The starting design was an antibody Fv, a VH paired with a VL, directed at a beta/gamma crystallin from Roseateles. The model could not place it on the target with any confidence.

Target sequence: MFRKPYLMIKQLALVAGLVLAASANAQQWDGSNTGQITTIDVTNAENFGFRVYLDGRPLCTNGPAWAYLNGSDSNYKTYVSLLMMARAMDRPVLIYTSKDQYGYCKIGYVSMQG

Starting design: VH: QVQLQQSDAELVKPGASVKISCKASGYTFTDFNMHWVKQKPEQGLEWIGYIFPYNGNTKYNEKFKGKATLTADKSSSTAYMQLNSLTSEDSAVYFCKMNGYGYWGQGTTLTVSS VL: DIVMTQSQKFMSTSLGNRVSVTCKASQNIGYDLAWFQQKPGQSPKTLIYSASNRASGVPDRFTGSGSGTDFTLTINNVQSEDLAEYFCQQDFDEDLTFGGGTKLEIK

The predicted pose of the binder on its target:
């Protein structure tokens, strides 16, 4: 059973002074998986151009067997460097993804483990 | 443009089997689960199961285990659902559906009549 | 099993009015909800994905809102072509479940 993890960020008002009303969207991940990287595909940087496969299971609900980064994504070079290092060292990674408008799984969190 | 083209309506006798096809175009067939859904008049929509064409993995609603068999042919970008031991309760419109959102086939009407 | 409930089975309205269709999930599903429109004799068509995002080609008069367990599809300025059944679907689990549907009638 594929369960979606949640991360919620909220800012709350202080009692003694200034009241700050903060709206926060829950940080919703559409999937996560832990495992060794089996395949890295690279193509055009803005066409889901860095793709990581773990074990053939989707990395977001009803998505493909790969998760991606585009070259314009925040922290792109750091993500790619960490994932390439994990592949080279044969270390497991934990990857969280969010589903994009096309149903693909965009990488939003990576932890190299082992 | 995503299109899911299903096979024509079927009229069959109780006890027979039928194989409904769903040909996909406009996206990479192996990227997404292909779901199958049953719709009877006044009874709403009922999930049958999915196949993941990337690796052939399937998952079935317990109610349809033994009734439905899901397969996929990567070379023709076509998913199939076979329904066995047909009864009048199997008379319905059957849809293929790409991923958890959005893209539905036109439906295949199955009539089981003695 | 995630149960999706649409308590309004039928709704009737006039052209130009605003209507709201509700959907309740039996557990927190975050934003993982889609709305579909099914016109008589047709297959379902996606209106809204991820609770509030309009699918391509869907008019601005359709809006989705809500999160967690309570979701709403709002149709502003109802048109004659909006005669259809509307239903929700969760995408939190791989095991798809659907609301029972709400039939919109236009007087």
């Amino acid at each position: 059973m594929f369960r979606k993890p949640y991360l919620m960020i909220k800012q709350l008002a202080l009692v003694a002074g200034l009241v700050l009303a903060a709206s926060a969207n829950a940080q919703q991940w559409d999937g996560s998986n832990t495992g060794q990287i089996t395949t890295i595909d690279v193509t055009n940087a803005e066409n889901f151009g860095f793709r990581v496969y773990l074990d053939g299971r989707p990395l977001c609900t009803n998505g493909p067997a790969w998760a991606y980064l585009n070259g314009s994504d925040s922290n792109y070079k750091t993500y790619v460097s960490l994932l390439m290092m994990a592949r080279a060292m044969d270390r497991p990674v934990l990857i969280y993804t969010s589903k994009d408008q096309y149903g693909y799984c965009k990488i939003g969190y990576v932890s190299m483990q082992g | 443009q995503v299109q899911l083209q299903q096979s024509d309506a079927e009229l069959v006798k109780p006890g027979a089997s039928v194989k409904i096809s769903c040909k996909a175009s406009g996206y990479t067939f192996t990227d997404f689960n292909m779901h199958w859904v049953k719709q009877k008049p006044e009874q709403g929509l009922e999930w049958i199961g999915y196949i993941f064409p990337y690796n052939g993995n399937t998952k079935y609603n317990e109610k349809f285990k033994g009734k439905a068999t899901l397969t996929a042919d990567k070379s023709s970008s076509t998913a199939y659902m076979q329904l066995n031991s047909l009864t009048s309760e199997d008379s319905a419109v059957y849809f293929c559906k790409m991923n958890g959102y959005g893209y539905w086939g036109q439906g295949t009407t199955l009539t089981v009549s003695s | 099993d995630i149960v999706m409930t649409q308590s309004q089975k039928f709704m009737s309205t006039s052209l130009g009015n605003r209507v709201s269709v509700t959907c309740k999930a039996s557990q927190n599903i975050g934003y993982d909800l889609a709305w579909f429109q099914q016109k008589p004799g047709q297959s379902p068509k996606t209106l809204i994905y991820s609770a509030s995002n309009r699918a391509s080609g869907v008019p601005d008069r359709f809006t989705g809102s809500g999160s967690g367990t309570d979701f709403t599809l709002t149709i502003n300025n109802v048109q004659s072509e909006d005669l259809a059944e509307y239903f929700c679907q969760q995408d939190f689990d791989e095991d798809l479940t659907f609301g029972g549907g709400t039939k919109l009638e236009i007087k």

Structures and judgements of binding were all predicted, and none was tested by experiment. Binder residues are marked VH or VL and numbered sequentially along each chain, not by an antibody scheme. Each variant was built on and compared with the reference, the best design up to that point.

## Variant 1

VH Y54D + VL Y49H + VL D91V was less likely to bind than the start, by the model. The changes replaced a CDR-H2 ring with an acid, put a smaller ring in the VL framework and removed a charge from CDR-L3. Neither design had a reliable pose, so contacts could not explain the loss.

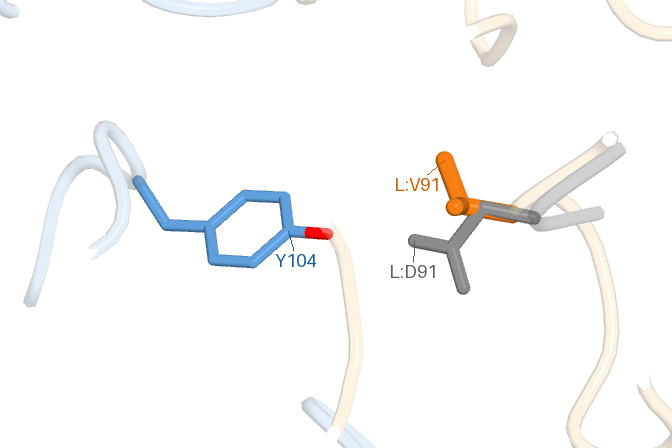
VL D91V near target Y104, with the old binder laid onto the new pose, the old side chain gray, the new one orange and the target blue. Here and below, any dashes link polar atoms that lie close in one sampled model; some don't hold up in repeat predictions, and the text doesn't count them.

## Variant 2

VH D31L lowered the predicted likelihood of binding. Leucine offered greasy surface in CDR-H1 but gave up aspartate's charge and ability to accept hydrogen bonds. The pose remained uncertain, so a preference for polarity here was only a possibility.

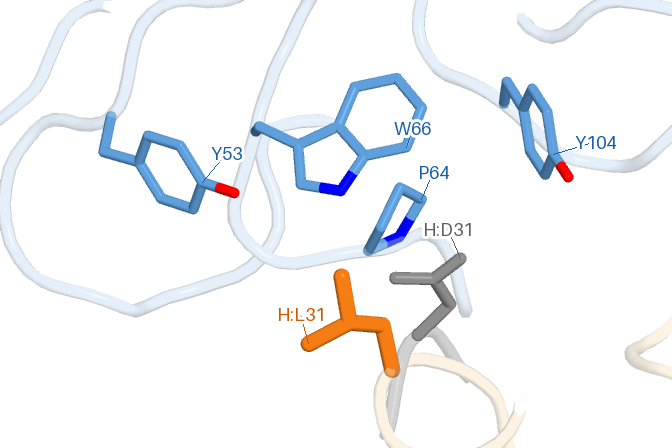
VH D31L with target Y53, P64, W66 and Y104.

## Variant 3

With VH N33L + VL G30R, the model judged binding less likely. CDR-H1 lost a polar amide, and a flexible glycine in CDR-L1 became a long, positive arginine. No dependable pose emerged to show which mattered.

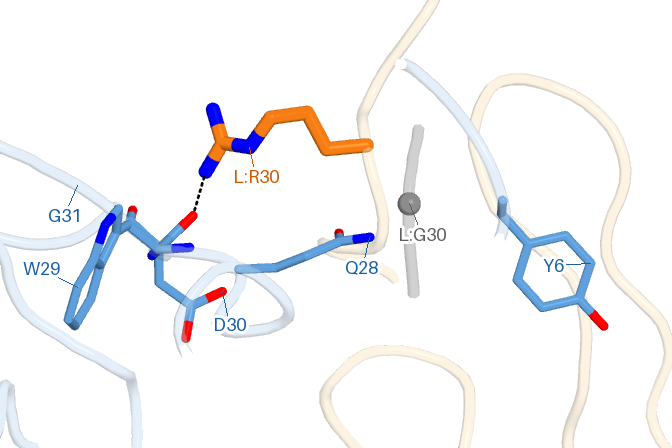
VL G30R with target Y6, Q28, W29, D30 and G31.

## Variant 4

VH F52L + VL Y31W + VL D91Y came out less likely to bind in the prediction. It removed a ring from CDR-H2, enlarged one in CDR-L1 and added one to CDR-L3. This redistribution of aromatic surface left the placement unresolved.

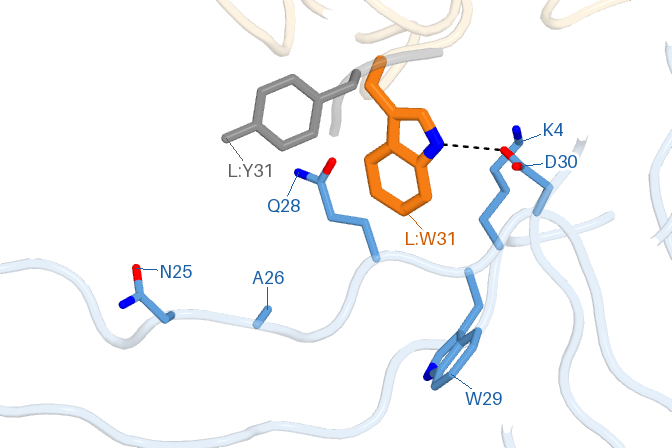
VL Y31W with target K4, N25, A26, Q28, W29 and D30.

## Variant 5

VL D95Y made binding less likely, by the model. Tyrosine is common in antibody interfaces because it can both pack and hydrogen-bond, but substituting it for this CDR-L3 acid yielded no trustworthy contacts.

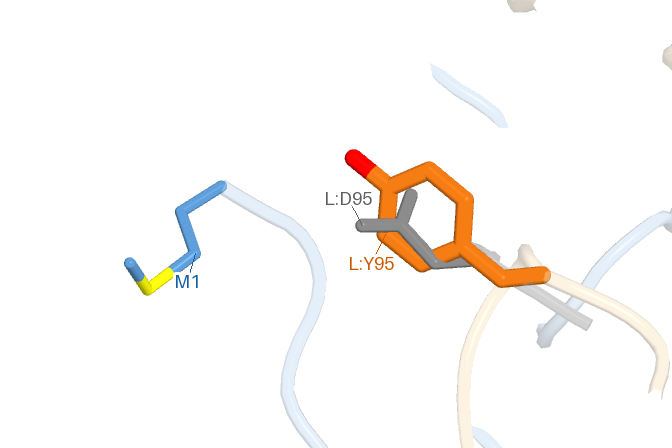
VL D95Y with target M1.

## Variant 6

The model rated VH F32T + VH G100N + VL F92Q less likely to bind. Phenylalanines in CDR-H1 and CDR-L3 became polar residues, and a CDR-H3 glycine gained a side chain. Lost hydrophobic surface or loop flexibility could have contributed, but there was no firm pose to check against.

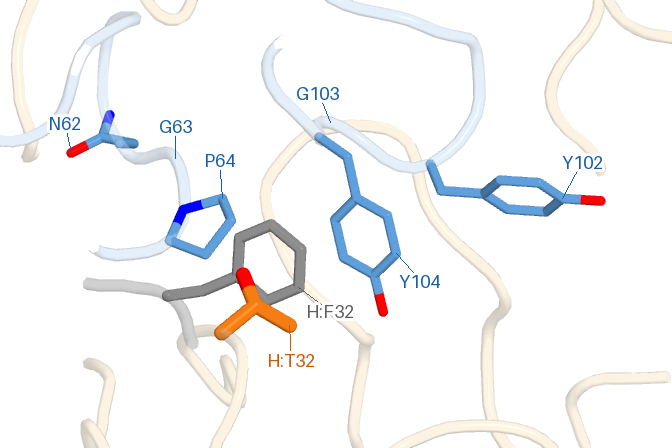
VH F32T with target N62, G63, P64, Y102, G103 and Y104.

## Variant 7

VH H35Q reduced the modelled chance of binding. Glutamine kept hydrogen-bonding capacity at the end of CDR-H1 while giving up histidine's rigid ring. With the docking still unsettled, the cause was unclear.

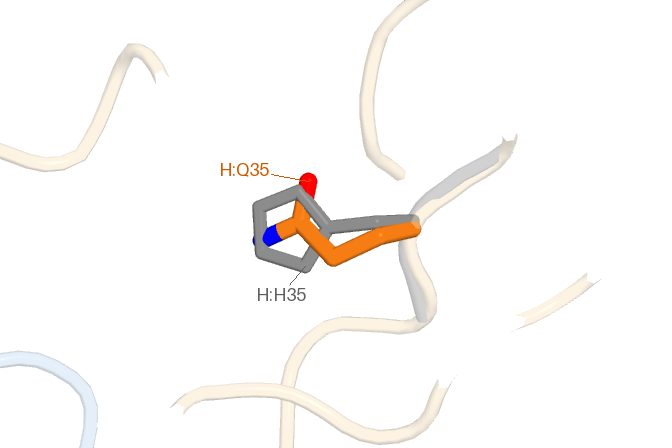
VH H35Q, with the old binder laid onto the new pose and no target residue close enough to draw.

## Variant 8

After VL N28F, binding was predicted to be less likely. A small amide in CDR-L1 became a hydrophobic ring, for which no reliable partner appeared. The starting design remained the reference.

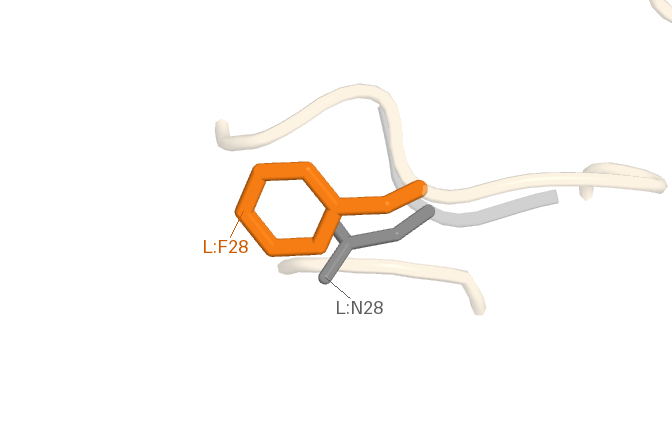
VL N28F, with the old binder laid onto the new pose and no target residue near enough to show.

## Variant 9

VL Y49I + VL D91E was more likely to bind, by the model, and became the reference. The Fv now had a credible pose. VL I49, a framework residue beside CDR-L2, rested against target Q101, while VL E91 in CDR-L3 grazed target T61, N62 and K99.

Glutamate kept aspartate's charge with longer reach, and isoleucine offered a compact nonpolar surface. Histidine at VL 49 and valine or tyrosine at VL 91 had appeared in unsuccessful combinations, but neither position was ever changed alone, so the credit belonged to the pair.

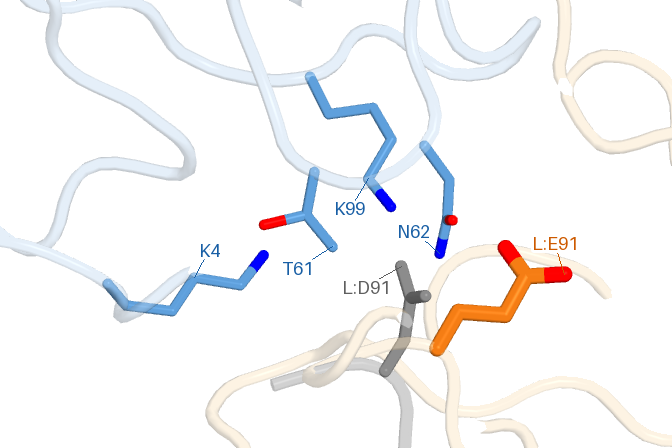
VL D91E with target K4, T61, N62 and K99.

## Variant 10

VH K59F left the design far less likely to bind, according to the model. This CDR-H2 lysine had only brushed target M1, yet with phenylalanine the pose became unreliable. So slight a contact did not explain so large a loss. A flexible, charged side chain may have suited this edge of the interface better.

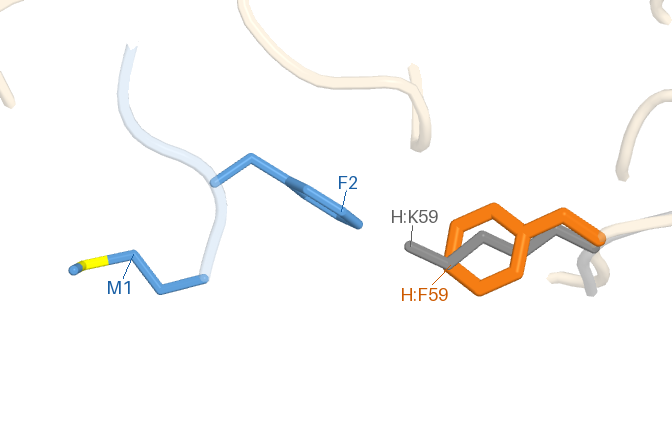
VH K59F with target M1 and F2.

## Variant 11

For VL S50R + VL F92M + VL L96F, the predicted chance of binding fell sharply. VL S50 in CDR-L2 had lightly touched target D100 and Q101. In CDR-L3, VL F92 had lain against target K4, and VL L96 had no consistent partner.

The variant lost its defined pose. Arginine might have paired with target D100, but its bulk could equally have crowded that site, and the accompanying changes obscured its effect.

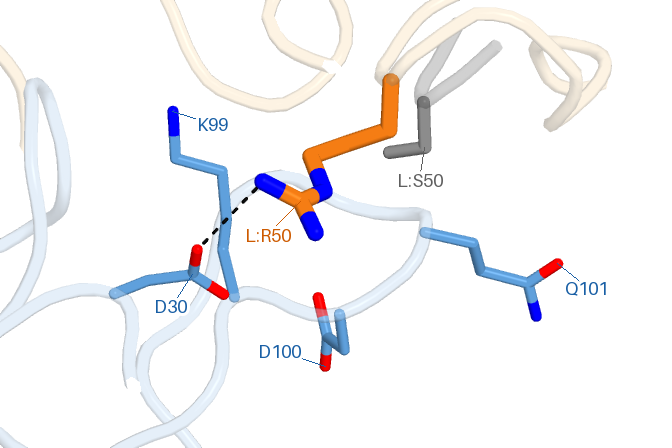
VL S50R with target D30, K99, D100 and Q101.

## Variant 12

VH F32T + VH N33H + VH F52D was much less likely to bind, by the model. In the reference, VH F32 had covered target G63, P64, G103 and Y104, VH N33 had hydrogen-bonded to target N62, and VH F52 had leaned on target P58, P64 and A65.

No convincing pose survived. Proline, glycine and alanine present surfaces well suited to flat rings, which a small threonine or charged aspartate would replace poorly. That inference agreed with variants 4 and 6, although neither phenylalanine was tested separately.

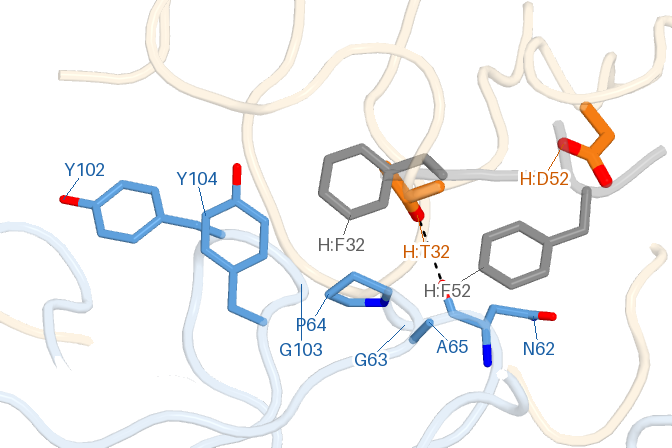
VH F32T and VH F52D with target N62, G63, P64, A65, Y102, G103 and Y104.

## Variant 13

VH N99A raised the modelled likelihood of binding and was carried forward. Both side chains sat against target N62 from CDR-H3, and the differences lay around them. VH H35 and VL E91 gained hydrogen bonds to target N62, and VL D32 gained one to target Q28.

VL D93 lost its backbone hydrogen bond to target N62, while VH Y101 left target Y104 and VL N53 left target Q101. The smaller alanine plausibly let target N62 settle among better polar partners.

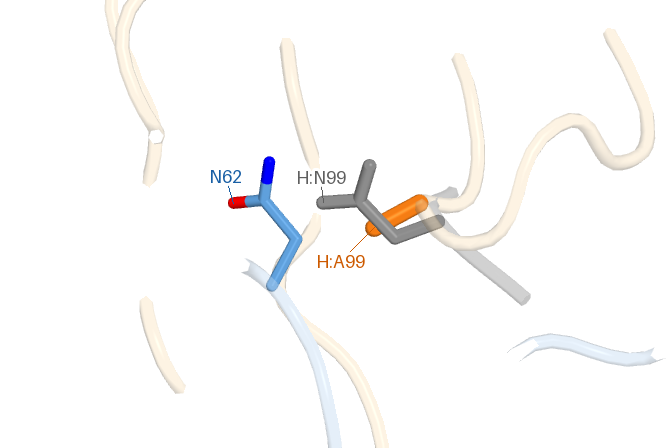
VH N99A with target N62.

## Variant 14

The model found VL D32H + VL N53T + VL D93S more likely to bind, making it the new reference. VL D32 in CDR-L1 had formed a salt bridge with target K4 and a hydrogen bond to Q28, but lay near the like charge of target D30. Histidine instead hydrogen-bonded to target D30 and rested on K99, apparently turning a repulsion into an attraction.

In CDR-L2, VL N53 had lacked a stable contact, whereas threonine hydrogen-bonded to target Q101 and nestled against it and Y102. In CDR-L3, VL S93 made a backbone hydrogen bond to target N62, where aspartate had only skimmed the surface.

Nearby, VH Y101 regained target Y104, VL I49 shifted from target Q101 to Y102, and VL S50 bonded to the backbone of target Q101. VL E91 gave up its hydrogen bond to target N62 and its salt bridge with K99.

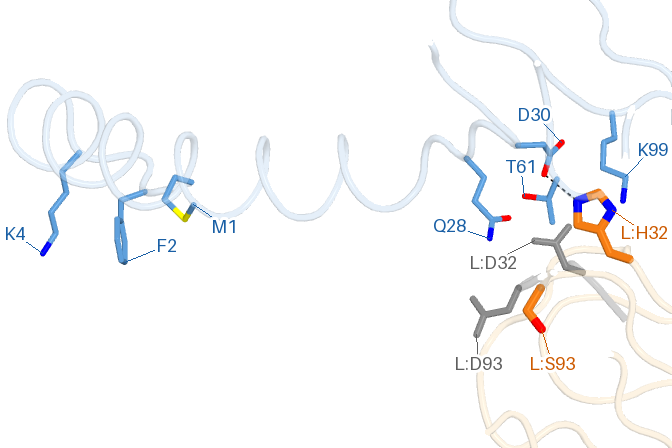
VL D32H and VL D93S with target M1, F2, K4, Q28, D30, T61 and K99.

## Variant 15

VL H32F + VL S50P + VL T53L made binding far less likely in the model. VL F32 still lay on target K99 but could not hydrogen-bond to D30. VL P50 lost the bond to the backbone of target Q101 and scarcely reached that residue. VL L53 stayed against target Q101 without the hydrogen bond or the Y102 contact.

VH Y101 also lost target Y102 and Y104, and a restored salt bridge between VL E91 and target K99 did not compensate. Together, the results suggested that this patch needed polar groups as well as packing.

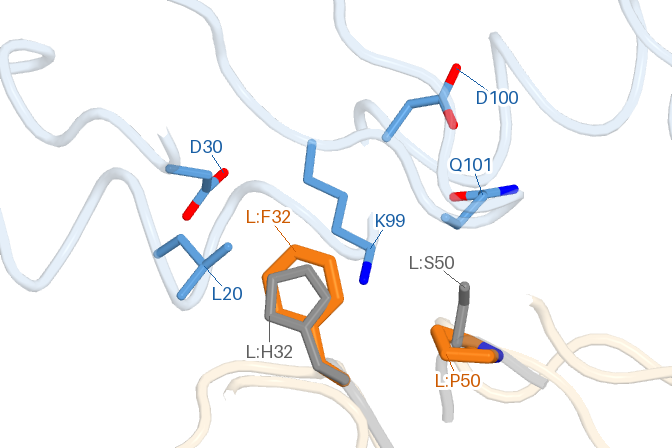
VL H32F and VL S50P with target L20, D30, K99, D100 and Q101, the old binder laid onto the new pose.

## Variant 16

VH D31P + VH Y101T + VL S93P was predicted to be much less likely to bind. VH D31 had sat against target P64 and W66, hydrogen-bonding to the latter. VH Y101 in CDR-H3 had met target Y102 and Y104, and VL S93 had bonded through its backbone to target N62.

The pose was no longer dependable. Proline restricts a loop and lacks a backbone NH, while threonine cannot match a ring's surface, so any of these changes could have hurt. Like leucine in variant 2, proline also removed the acid at VH 31.

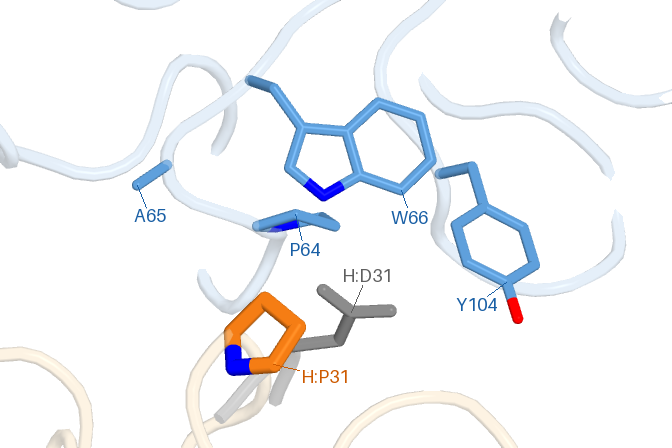
VH D31P with target P64, A65, W66 and Y104, the variant laid onto the earlier design's pose.

## Variant 17

VL H32D, a return to the original residue, was less likely to bind, by the model. Aspartate formed a salt bridge with target K99, but replaced the hydrogen bond to target D30 with a close approach of like charges. This isolated change supported histidine's contribution to variant 14 and suggested that the repulsion and lost bond outweighed the salt bridge.

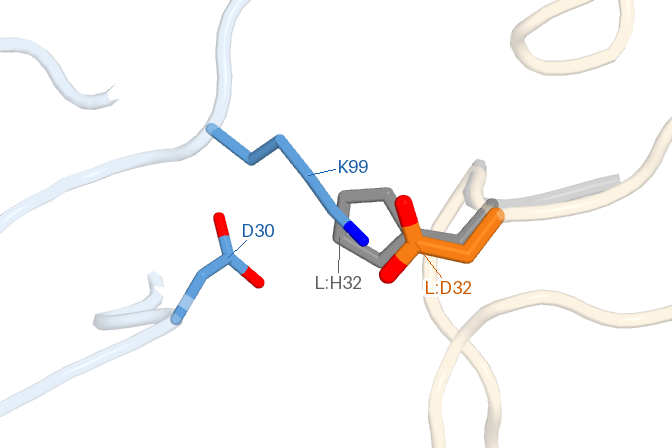
VL H32D with target D30 and K99.

## The final design and what the target favored

Variant 14 was the best overall. It carried VH N99A + VL D32H + VL Y49I + VL N53T + VL D91E + VL D93S, had a confidently predicted interface and was far more likely to bind than the start, by the model.

Final design: VH: QVQLQQSDAELVKPGASVKISCKASGYTFTDFNMHWVKQKPEQGLEWIGYIFPYNGNTKYNEKFKGKATLTADKSSSTAYMQLNSLTSEDSAVYFCKMAGYGYWGQGTTLTVSS VL: DIVMTQSQKFMSTSLGNRVSVTCKASQNIGYHLAWFQQKPGQSPKTLIISASTRASGVPDRFTGSGSGTDFTLTINNVQSEDLAEYFCQQEFSEDLTFGGGTKLEIK

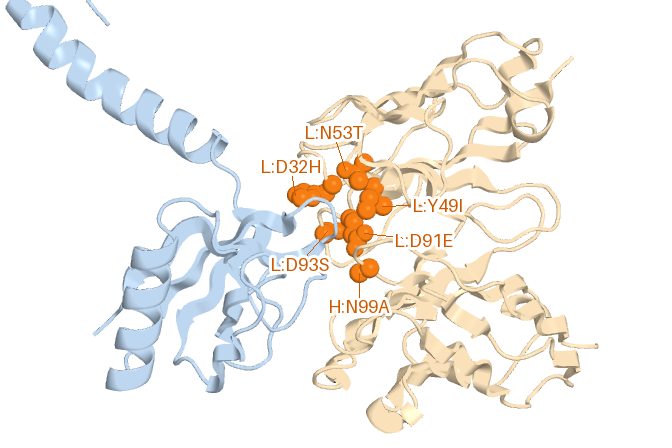
The final complex, with the target pale blue, the binder pale orange and side chains that differ from the start as orange spheres.

The predictions favored aromatic cover over the target's loops. VH F32 and VH F52 met target P64, VH Y54 lay on target Y53, G56 and A65, and VH Y101 engaged target Y102 and Y104. Polar support came from VH D31 at target W66 and VH N55 at the backbone of target G56.

Target N62 appeared to need room and hydrogen-bond partners: a small alanine at VH 99, surrounded by VH N33, VH H35 and the backbone of VL S93. VL E91 also lay against it and bonded through its own backbone to target K99, whose backbone in turn bonded to VL Y31. Around target Q101 and Y102, the model favored small hydroxyl residues at VL 50 and VL 53 beside a nonpolar VL I49. Facing target D30, it favored histidine at VL 32, able to both donate a hydrogen bond and pack.

The predictions argued against an acid beside target D30 even when it gained a salt bridge, and against replacing VH D31 with leucine or VH K59 with phenylalanine. Combined changes also warned against removing the VH rings, introducing proline at contact positions, or trading the VL hydrogen-bonding side chains for hydrophobic ones.